The target was an HMA domain-containing protein from a Deltaproteobacteria bacterium.

Target sequence: MVALNGHKQASKAEIGFETFPCEPCATEAGKLLQSLQGMIQITFDPAVERLAVFFDPKGVKIPSILATLQSFGLKPKVVSIASPIDQAAQQ

Starting nanobody, numbered sequentially along the chain: EVQLVESGGGLVQTGGSLRLSCTASGSGVFGYSSGWYRQVPGTQYELVAGIVRDGRLLYEDSVKGRFTISRDNAKNTLYLQMNSLKPEDTGMYYCAGIPNPGAQPSWGQGTQVTVSS

This is the structural model for those sequences.
């Protein structure tokens, strides 16, 4: 029904790296990213060397995500941003 | 509440220089890591330059050799010296700081840099 659809207003960002993090590094970075207010889901995909983040844009901003990744010595770059409507339908 | 205030932006000719400053209202804001980010017209946000906790400096490839990041912890201030500026450097520049692992990053309102050809 209508009320629960509001919880699906998530933005998605695809993030690339100059050097994709190793599995232990991705795990630690993922824990810090998950602690950011407004972070919903994080997926590291080594096959395409991308990090996908799903987040509430009212809670966390793209620069905060990049700053967190940079603190591990990574050089993140946003590849794309998808609207909440495109992502909410999948849940 | 910690505030970050960027300054030093403006209009400059190709080949010129600018020095950006980012002053935090509280101590320790840049204690874990810090950086400058930009949104260039027609592009997404990207890291320009950063300092990680171990002191290692990170630069986006397009600014290496032209930009220098530095930090003065006593003044709670992060700097970005921008030399040999190009029109593609035009954008809104933001600073960010993380005081410790797991802390929410702080970031400012941005300062506009415009490089005319």
């Amino acid at each position: 029904m209508v009320a629960l659809n509001g919880h699906k207003q998530a933005s998605k960002a695809e993030i690339g790296f100059e050097t994709f993090p190793c599995e232990p590094c991705a795990t630690e970075a993922g824990k810090l990213l998950q602690s950011l207010q407004g972070m919903i889901q994080i997926t590291f995909d080594p096959a395409v060397e991308r990090l996908a983040v799903f987040f509430d844009p009212k809670g966390v901003k793209i620069p905060s995500i990049l700053a967190t990744l940079q603190s591990f010595g990574l050089k993140p770059k946003v590849v794309s941003i998808a609207s909440p409507i495109d992502q909410a339908a999948q849940q | 509440e910690v505030q970050l205030v960027e300054s030093g932006g403006g209009l400059v000719q190709t080949g010129g220089s600018l020095r950006l400053s980012c002053t935090a209202s509280g101590s320790g804001v840049f204690g874990y890591s810090s950086g400058w980010y930009r949104q260039v017209p027609g592009t997404q946000y990207e890291l320009v330059a950063g300092i990680v906790r171990d002191g290692r400096l990170l630069y986006e490839d397009s600014v290496k050799g032209r930009f220098t990041i530095s930090r003065d912890n006593a003044k709670n201030t992060l700097y970005l010296q921008m030399n040999s500026l190009k029109p593609e450097d035009t954008g809104m520049y933001y600073c960010a700081g993380i005081p410790n692992p797991g802390a929410q990053p702080s970031w400012g309102q941005g300062t506009q840099v415009t490089v005319s050809s």

Nothing was measured in a lab: every structure and outcome here came from computer prediction.

Step 1 swapped S to D at position 34, in the nanobody's CDR1, and was predicted to be damaging. Neither the starting design nor this variant could be placed reliably on the target, so there were no contacts to explain the result. The serine stayed.

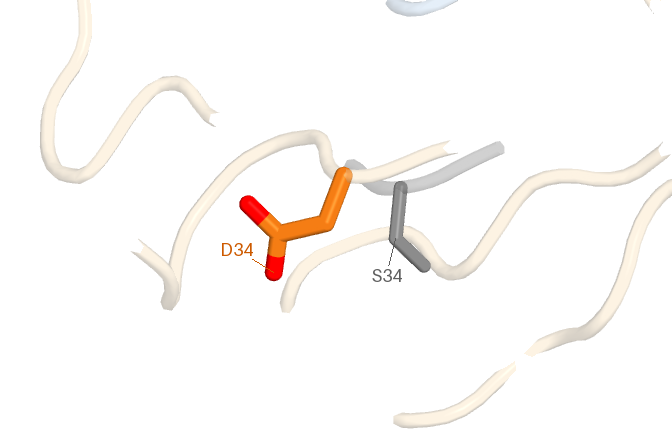
S to D at position 34, with no target residue near enough to draw; close-ups show the old side chain in gray, the new one in orange and target residues in blue. Only one of the repeated predictions is pictured each time, with dashes for its possible hydrogen bonds; the description keeps to bonds found in a majority of the models.

Step 2 swapped V to A at position 52, in CDR2. The variant was predicted to bind far better and became the best design so far. The nanobody now settled into a defined pose, with A52 just brushing the target's Q70, S71 and G73, where a helix gives way to a loop. Since alanine made so little contact itself, the likely benefit was that its small size let neighboring residues approach the target.

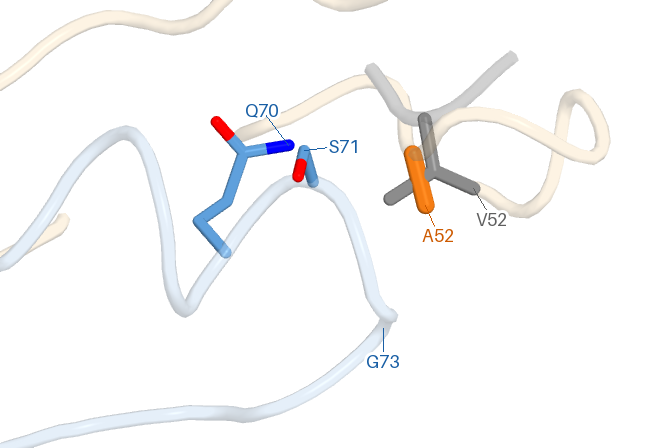
V to A at position 52, with the target's Q70, S71 and G73.

Step 3, G to S at position 102 in CDR3, underperformed in silico and was dropped. The glycine had grazed the target's L32, whereas serine kept no consistent contact. Glycine can adopt backbone angles that other residues find costly, and the loop may have relied on that freedom.

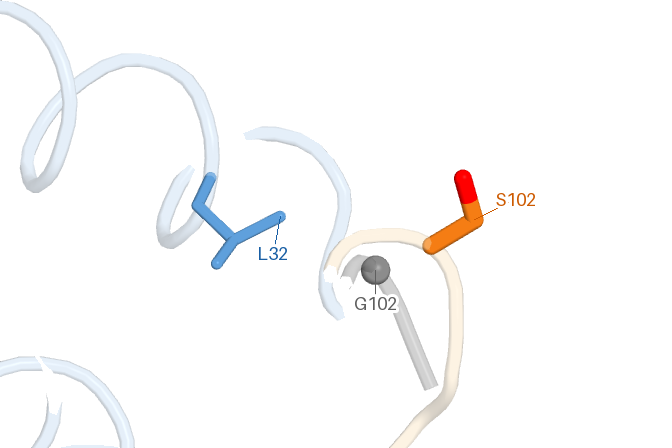
G to S at position 102, with the target's L32.

Step 4 tried G to D at position 102, which was also predicted to bind worse. Aspartate likewise lost touch with the target's L32. Elsewhere, the nanobody's E46 gained a salt bridge to the target's K77 and its Q104 settled against the target's Q37, but these did not compensate. Glycine was kept, perhaps suiting this spot better than a polar side chain beside a leucine.

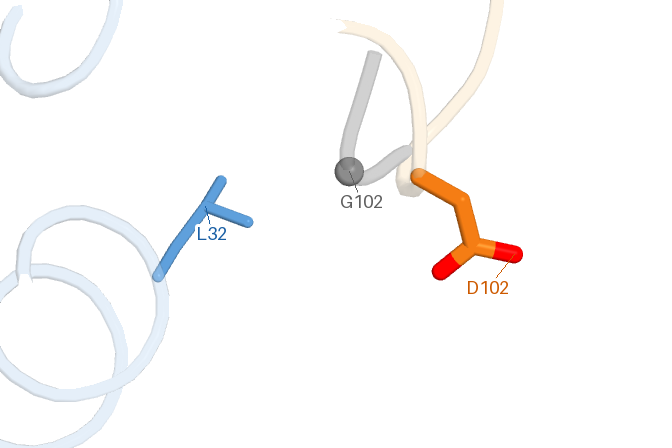
G to D at position 102, with the target's L32.

Step 5 combined S to T at position 33, in CDR1, with A to I at position 52. The pair was predicted to be highly damaging and was discarded. The nanobody's S33 had rested on the target's S71, which A52 also skimmed, and the variant had no dependable pose. Both swaps added a branch close to the backbone and may have crowded this patch, though the step could not separate their effects.

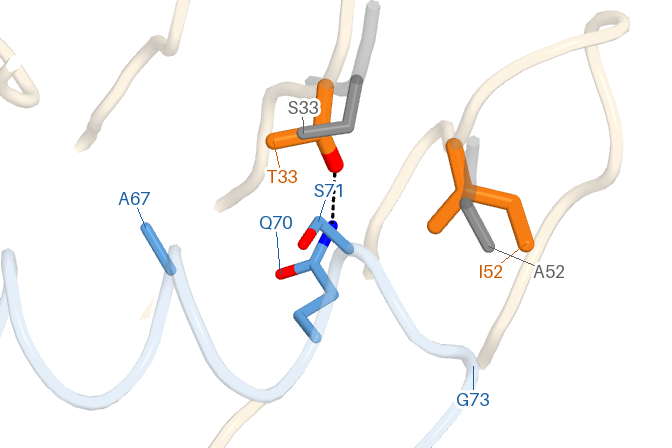
S to T at position 33 and A to I at position 52, with the target's A67, Q70, S71 and G73.

Step 6 paired G to F at position 35, in CDR1, with R to H at position 53, in CDR2. It underperformed badly in silico, and both swaps were dropped. The nanobody's G35 had lightly touched the target's Q70. Its R53 had formed a salt bridge with the target's E28, lain against S71 and F72, and made a backbone-to-backbone hydrogen bond with S71. No reliable pose remained. Phenylalanine may have been too bulky, and histidine lacks arginine's reach and dependable charge, so either could have been responsible.

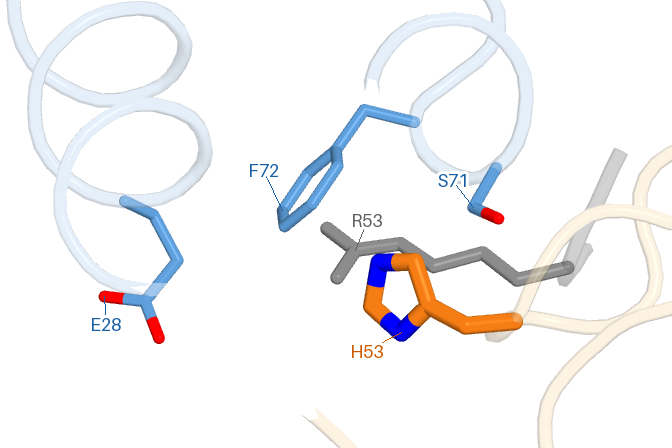
R to H at position 53, with the target's E28, S71 and F72.

In step 7, L to R at position 58 in CDR2 was predicted to be damaging. Leucine had leaned on the target's G73. Arginine kept that contact, hydrogen-bonded to the G73 backbone and reached the target's K75. Placing a positive charge beside that lysine may have cost more than the added contacts returned, and leucine was retained.

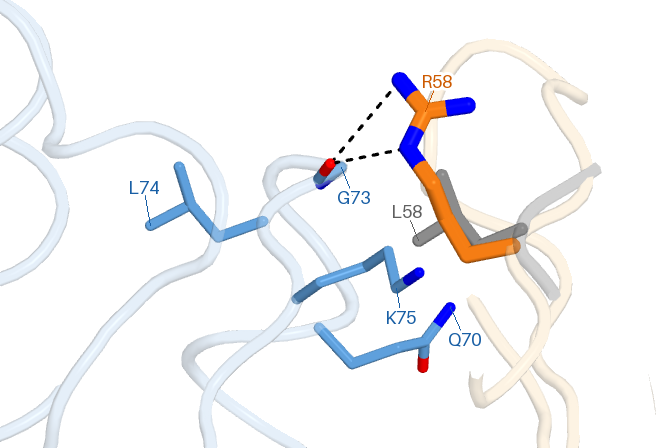
L to R at position 58, with the target's Q70, G73, L74 and K75.

Step 8 made the swap G to Q at position 35, and the variant was predicted to bind worse. Where glycine had only grazed the target's Q70, glutamine pressed against A67 and Q70 and hydrogen-bonded to the latter. The nanobody's S33 also gained a hydrogen bond to the target's S71, and its L58 reached Q70. However, the hydrogen bonds to Q70 from the nanobody's Y37 and the backbone of its I51 disappeared. Filling the space seemed to disturb a better arrangement, so glycine stayed.

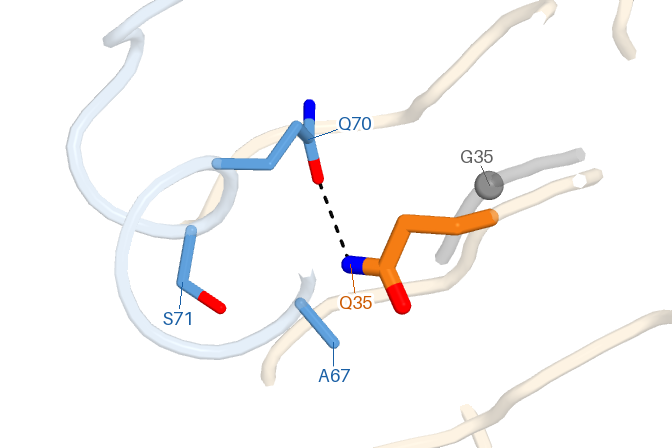
G to Q at position 35, with the target's A67, Q70 and S71.

Step 9, Y to F at position 32 in CDR1, was predicted to be tolerated, with essentially no change. Both rings lay against the target's S71, which suggested that the tyrosine hydroxyl contributed little. With nothing gained, the best design so far kept its tyrosine.

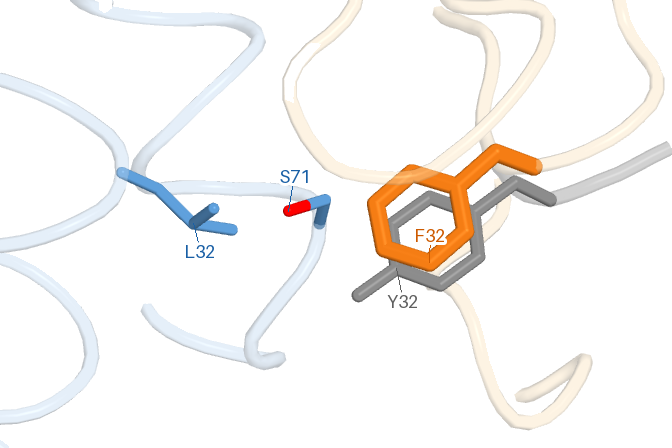
Y to F at position 32, with the target's L32 and S71.

Step 10 swapped S to T at position 34 and underperformed in silico. Threonine preserved serine's backbone hydrogen bond to the target's Q70. The nanobody's S33 even gained a hydrogen bond to Q70, and its E46 a salt bridge to the target's K77. The contacts did not explain the decline, and the swap was set aside.

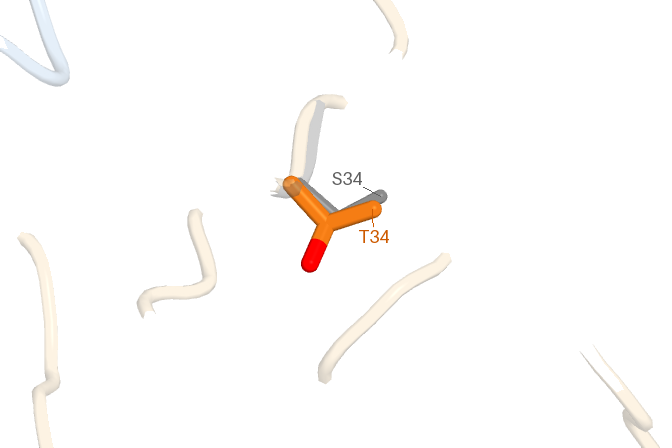
S to T at position 34, with no target residue near enough to draw.

Step 11 joined S to Y at position 34 with A to N at position 52. Together they were predicted to be damaging, and neither was kept. Tyrosine made only glancing contact with the target's Q70, losing the backbone hydrogen bond. Asparagine sat against the target's G73 but no longer touched Q70 or S71. The salt bridge from the nanobody's D61 to the target's K75 also went. Either larger side chain could have nudged the nanobody out of position.

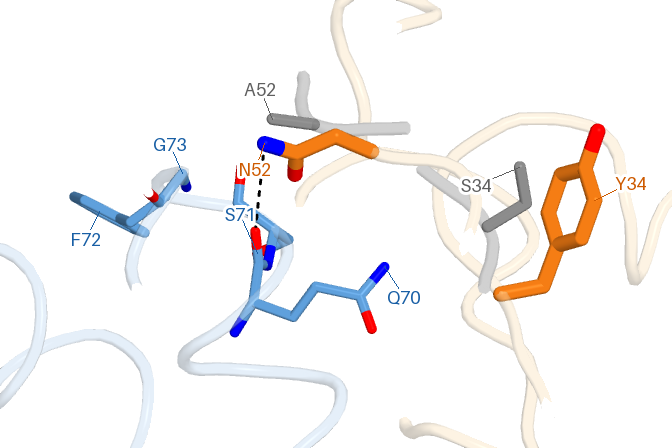
A to N at position 52 and S to Y at position 34, with the target's Q70, S71, F72 and G73.

With step 12, S to Q at position 34, the nanobody was again predicted to bind worse. The backbone hydrogen bond to the target's Q70 survived, so the contacts offered no explanation. Every replacement for S34 had been larger and none had helped, hinting that a small residue best supported the nanobody's local shape. Serine remained.

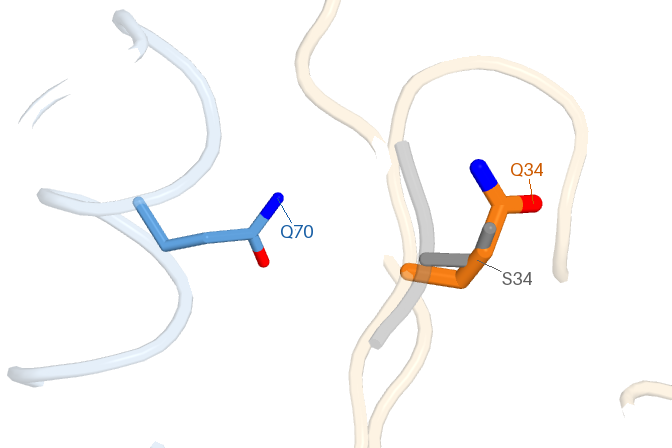
S to Q at position 34, with the target's Q70.

Step 13 tested A to I at position 52 alone. It was predicted to be severely damaging and was rejected. Isoleucine sat more firmly against the target's Q70 and S71 than alanine had, but its neighbors paid for it. The nanobody's I51 lost its backbone hydrogen bond to Q70, and its R53 lost the backbone pairing with S71. The side chain apparently acted as a wedge between the chains, which could by itself have accounted for step 5.

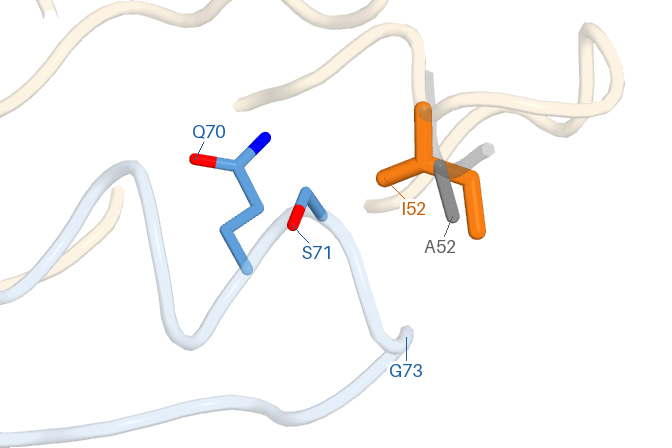
A to I at position 52, with the target's Q70, S71 and G73.

Step 14 made two swaps in CDR3, I to K at position 98 and P to A at position 105. The pair was predicted to be advantageous and became the best design so far. Isoleucine had rested on the target's A67, while lysine covered both A67 and T68 and hydrogen-bonded to T68. Proline had lain against the target's L36, S64 and A67. Alanine, which has the backbone NH that proline lacks, instead made a backbone hydrogen bond to S64.

The nanobody's framework contacts shifted too. Its Y37 left the target's A67 and hydrogen-bonded to the backbone of L66, its Y45 left the target's P63 and paired backbone to backbone with V78, and its E46 settled against the target's K77. The new polar contacts plausibly improved the fit along the target's helix and strand, but neither swap could be credited alone.

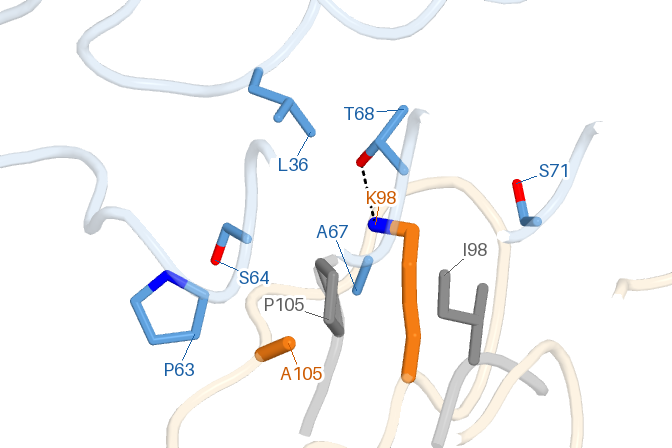
I to K at position 98 and P to A at position 105, with the target's L36, P63, S64, A67, T68 and S71.

Step 15 combined Y to S at position 32 with A to V at position 105. The variant was predicted to bind much worse and was discarded. The nanobody's Y32 had lain on the target's S71 and its A105 had bonded to the target's S64, but now no trustworthy pose emerged. Losing the aromatic ring, adding a branched side chain beside the target's helix, or both could have been the cause.

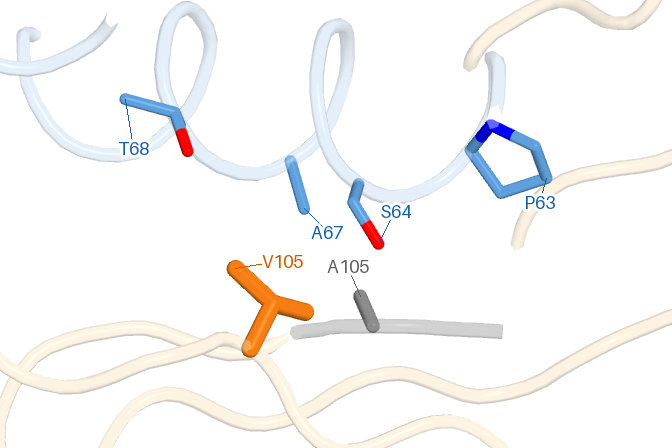
A to V at position 105, with the target's P63, S64, A67 and T68.

Step 16, Y to L at position 59 in CDR2, underperformed by a wide margin in silico and was dropped. The tyrosine had made a backbone hydrogen bond to the target's K75, and the leucine variant could not be placed with confidence. Leucine offers the same backbone atoms, so that contact did not explain the loss. The ring may have helped hold this part of the nanobody in shape.

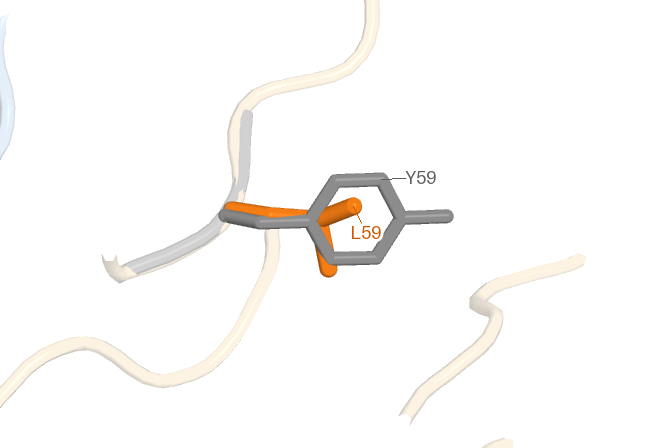
Y to L at position 59, overlaid on the earlier design's pose, with no target residue near enough to draw.

In step 17, A to D at position 105 was predicted to be highly damaging. Alanine had made a backbone hydrogen bond to the target's S64, whereas aspartate left the nanobody without a settled pose. A charge tucked against this uncharged stretch of helix would probably have been hard to keep hydrated. Alanine was kept.

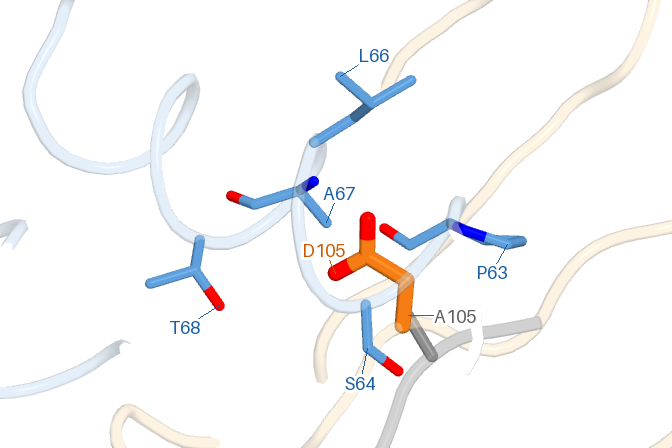
A to D at position 105, overlaid on the earlier design's pose, with the target's P63, S64, L66, A67 and T68.

Step 18 swapped A to L at position 52 and was predicted to bind worse, so alanine stayed. Like isoleucine, leucine pressed on the target's Q70 and S71 at the cost of the backbone hydrogen bonds from the nanobody's I51 and R53. Its Y37 also lost the hydrogen bond to Q70. Valine, isoleucine, leucine and asparagine (tested only in a pair) had all trailed alanine, consistent with a site that had very little room.

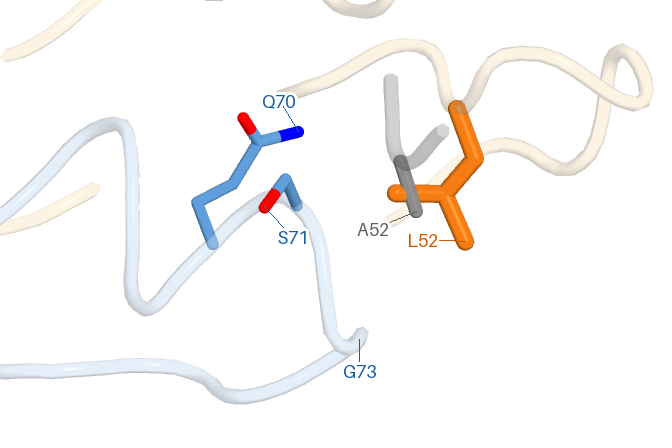
A to L at position 52, with the target's Q70, S71 and G73.

Step 19, L to N at position 58, outperformed the best design so far in silico and was kept. Leucine had rested on the target's G73, and asparagine reached K75 as well, although the nanobody's Y37 lost its hydrogen bond to the target's Q70. Arginine had also reached K75 but fared worse, so that contact alone was not the explanation. A compact, neutral, polar side chain may have suited the lysine's surroundings better than a greasy or positively charged one.

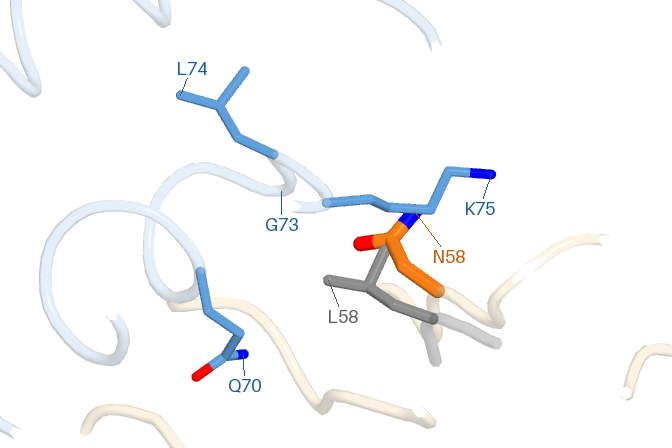
L to N at position 58, with the target's Q70, G73, L74 and K75.

That variant was the best overall, predicted to bind far better than the start and with a confidently modelled interface. It carried V to A at position 52, I to K at position 98, P to A at position 105 and L to N at position 58.

Final nanobody: EVQLVESGGGLVQTGGSLRLSCTASGSGVFGYSSGWYRQVPGTQYELVAGIARDGRLNYEDSVKGRFTISRDNAKNTLYLQMNSLKPEDTGMYYCAGKPNPGAQASWGQGTQVTVSS

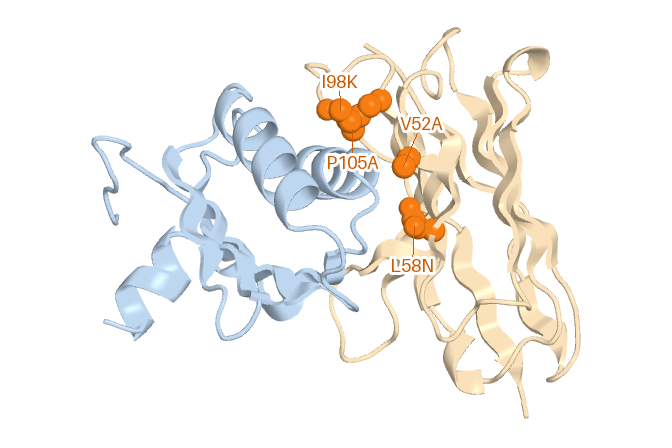
The whole final complex, with the target in pale blue, the nanobody in pale orange and the side chains that differ from the start as orange spheres.

For this target, the predictions favored a close fit along its helix from P63 to F72 and the loop and strand that follow, held largely by backbone hydrogen bonds. The nanobody's S34, I51 and R53 anchored the helix end at the target's Q70 and S71. Small residues served best here: alanine at 52, glycine at 35 and serine at 34. Either tyrosine or phenylalanine suited position 32.

Further along the helix, the predictions favored lysine at 98 together with alanine at 105, engaging the target's T68 and S64. They also favored glycine at 102, neutral asparagine at 58 and tyrosine at 59. The framework carried much of the remaining interface, though no swap tested it. The nanobody's Y45 and L47 paired with the target's strand at V78 and P76, its D61 formed a salt bridge with the target's K75, and its Y37 and W107 rested on the target's L66.

The changes to avoid, by these predictions, were extra bulk near the target's Q70 and S71, arginine beside its K75, and aspartate at nanobody position 105. Added side-chain contact was a poor trade whenever it displaced the backbone hydrogen bonds around it.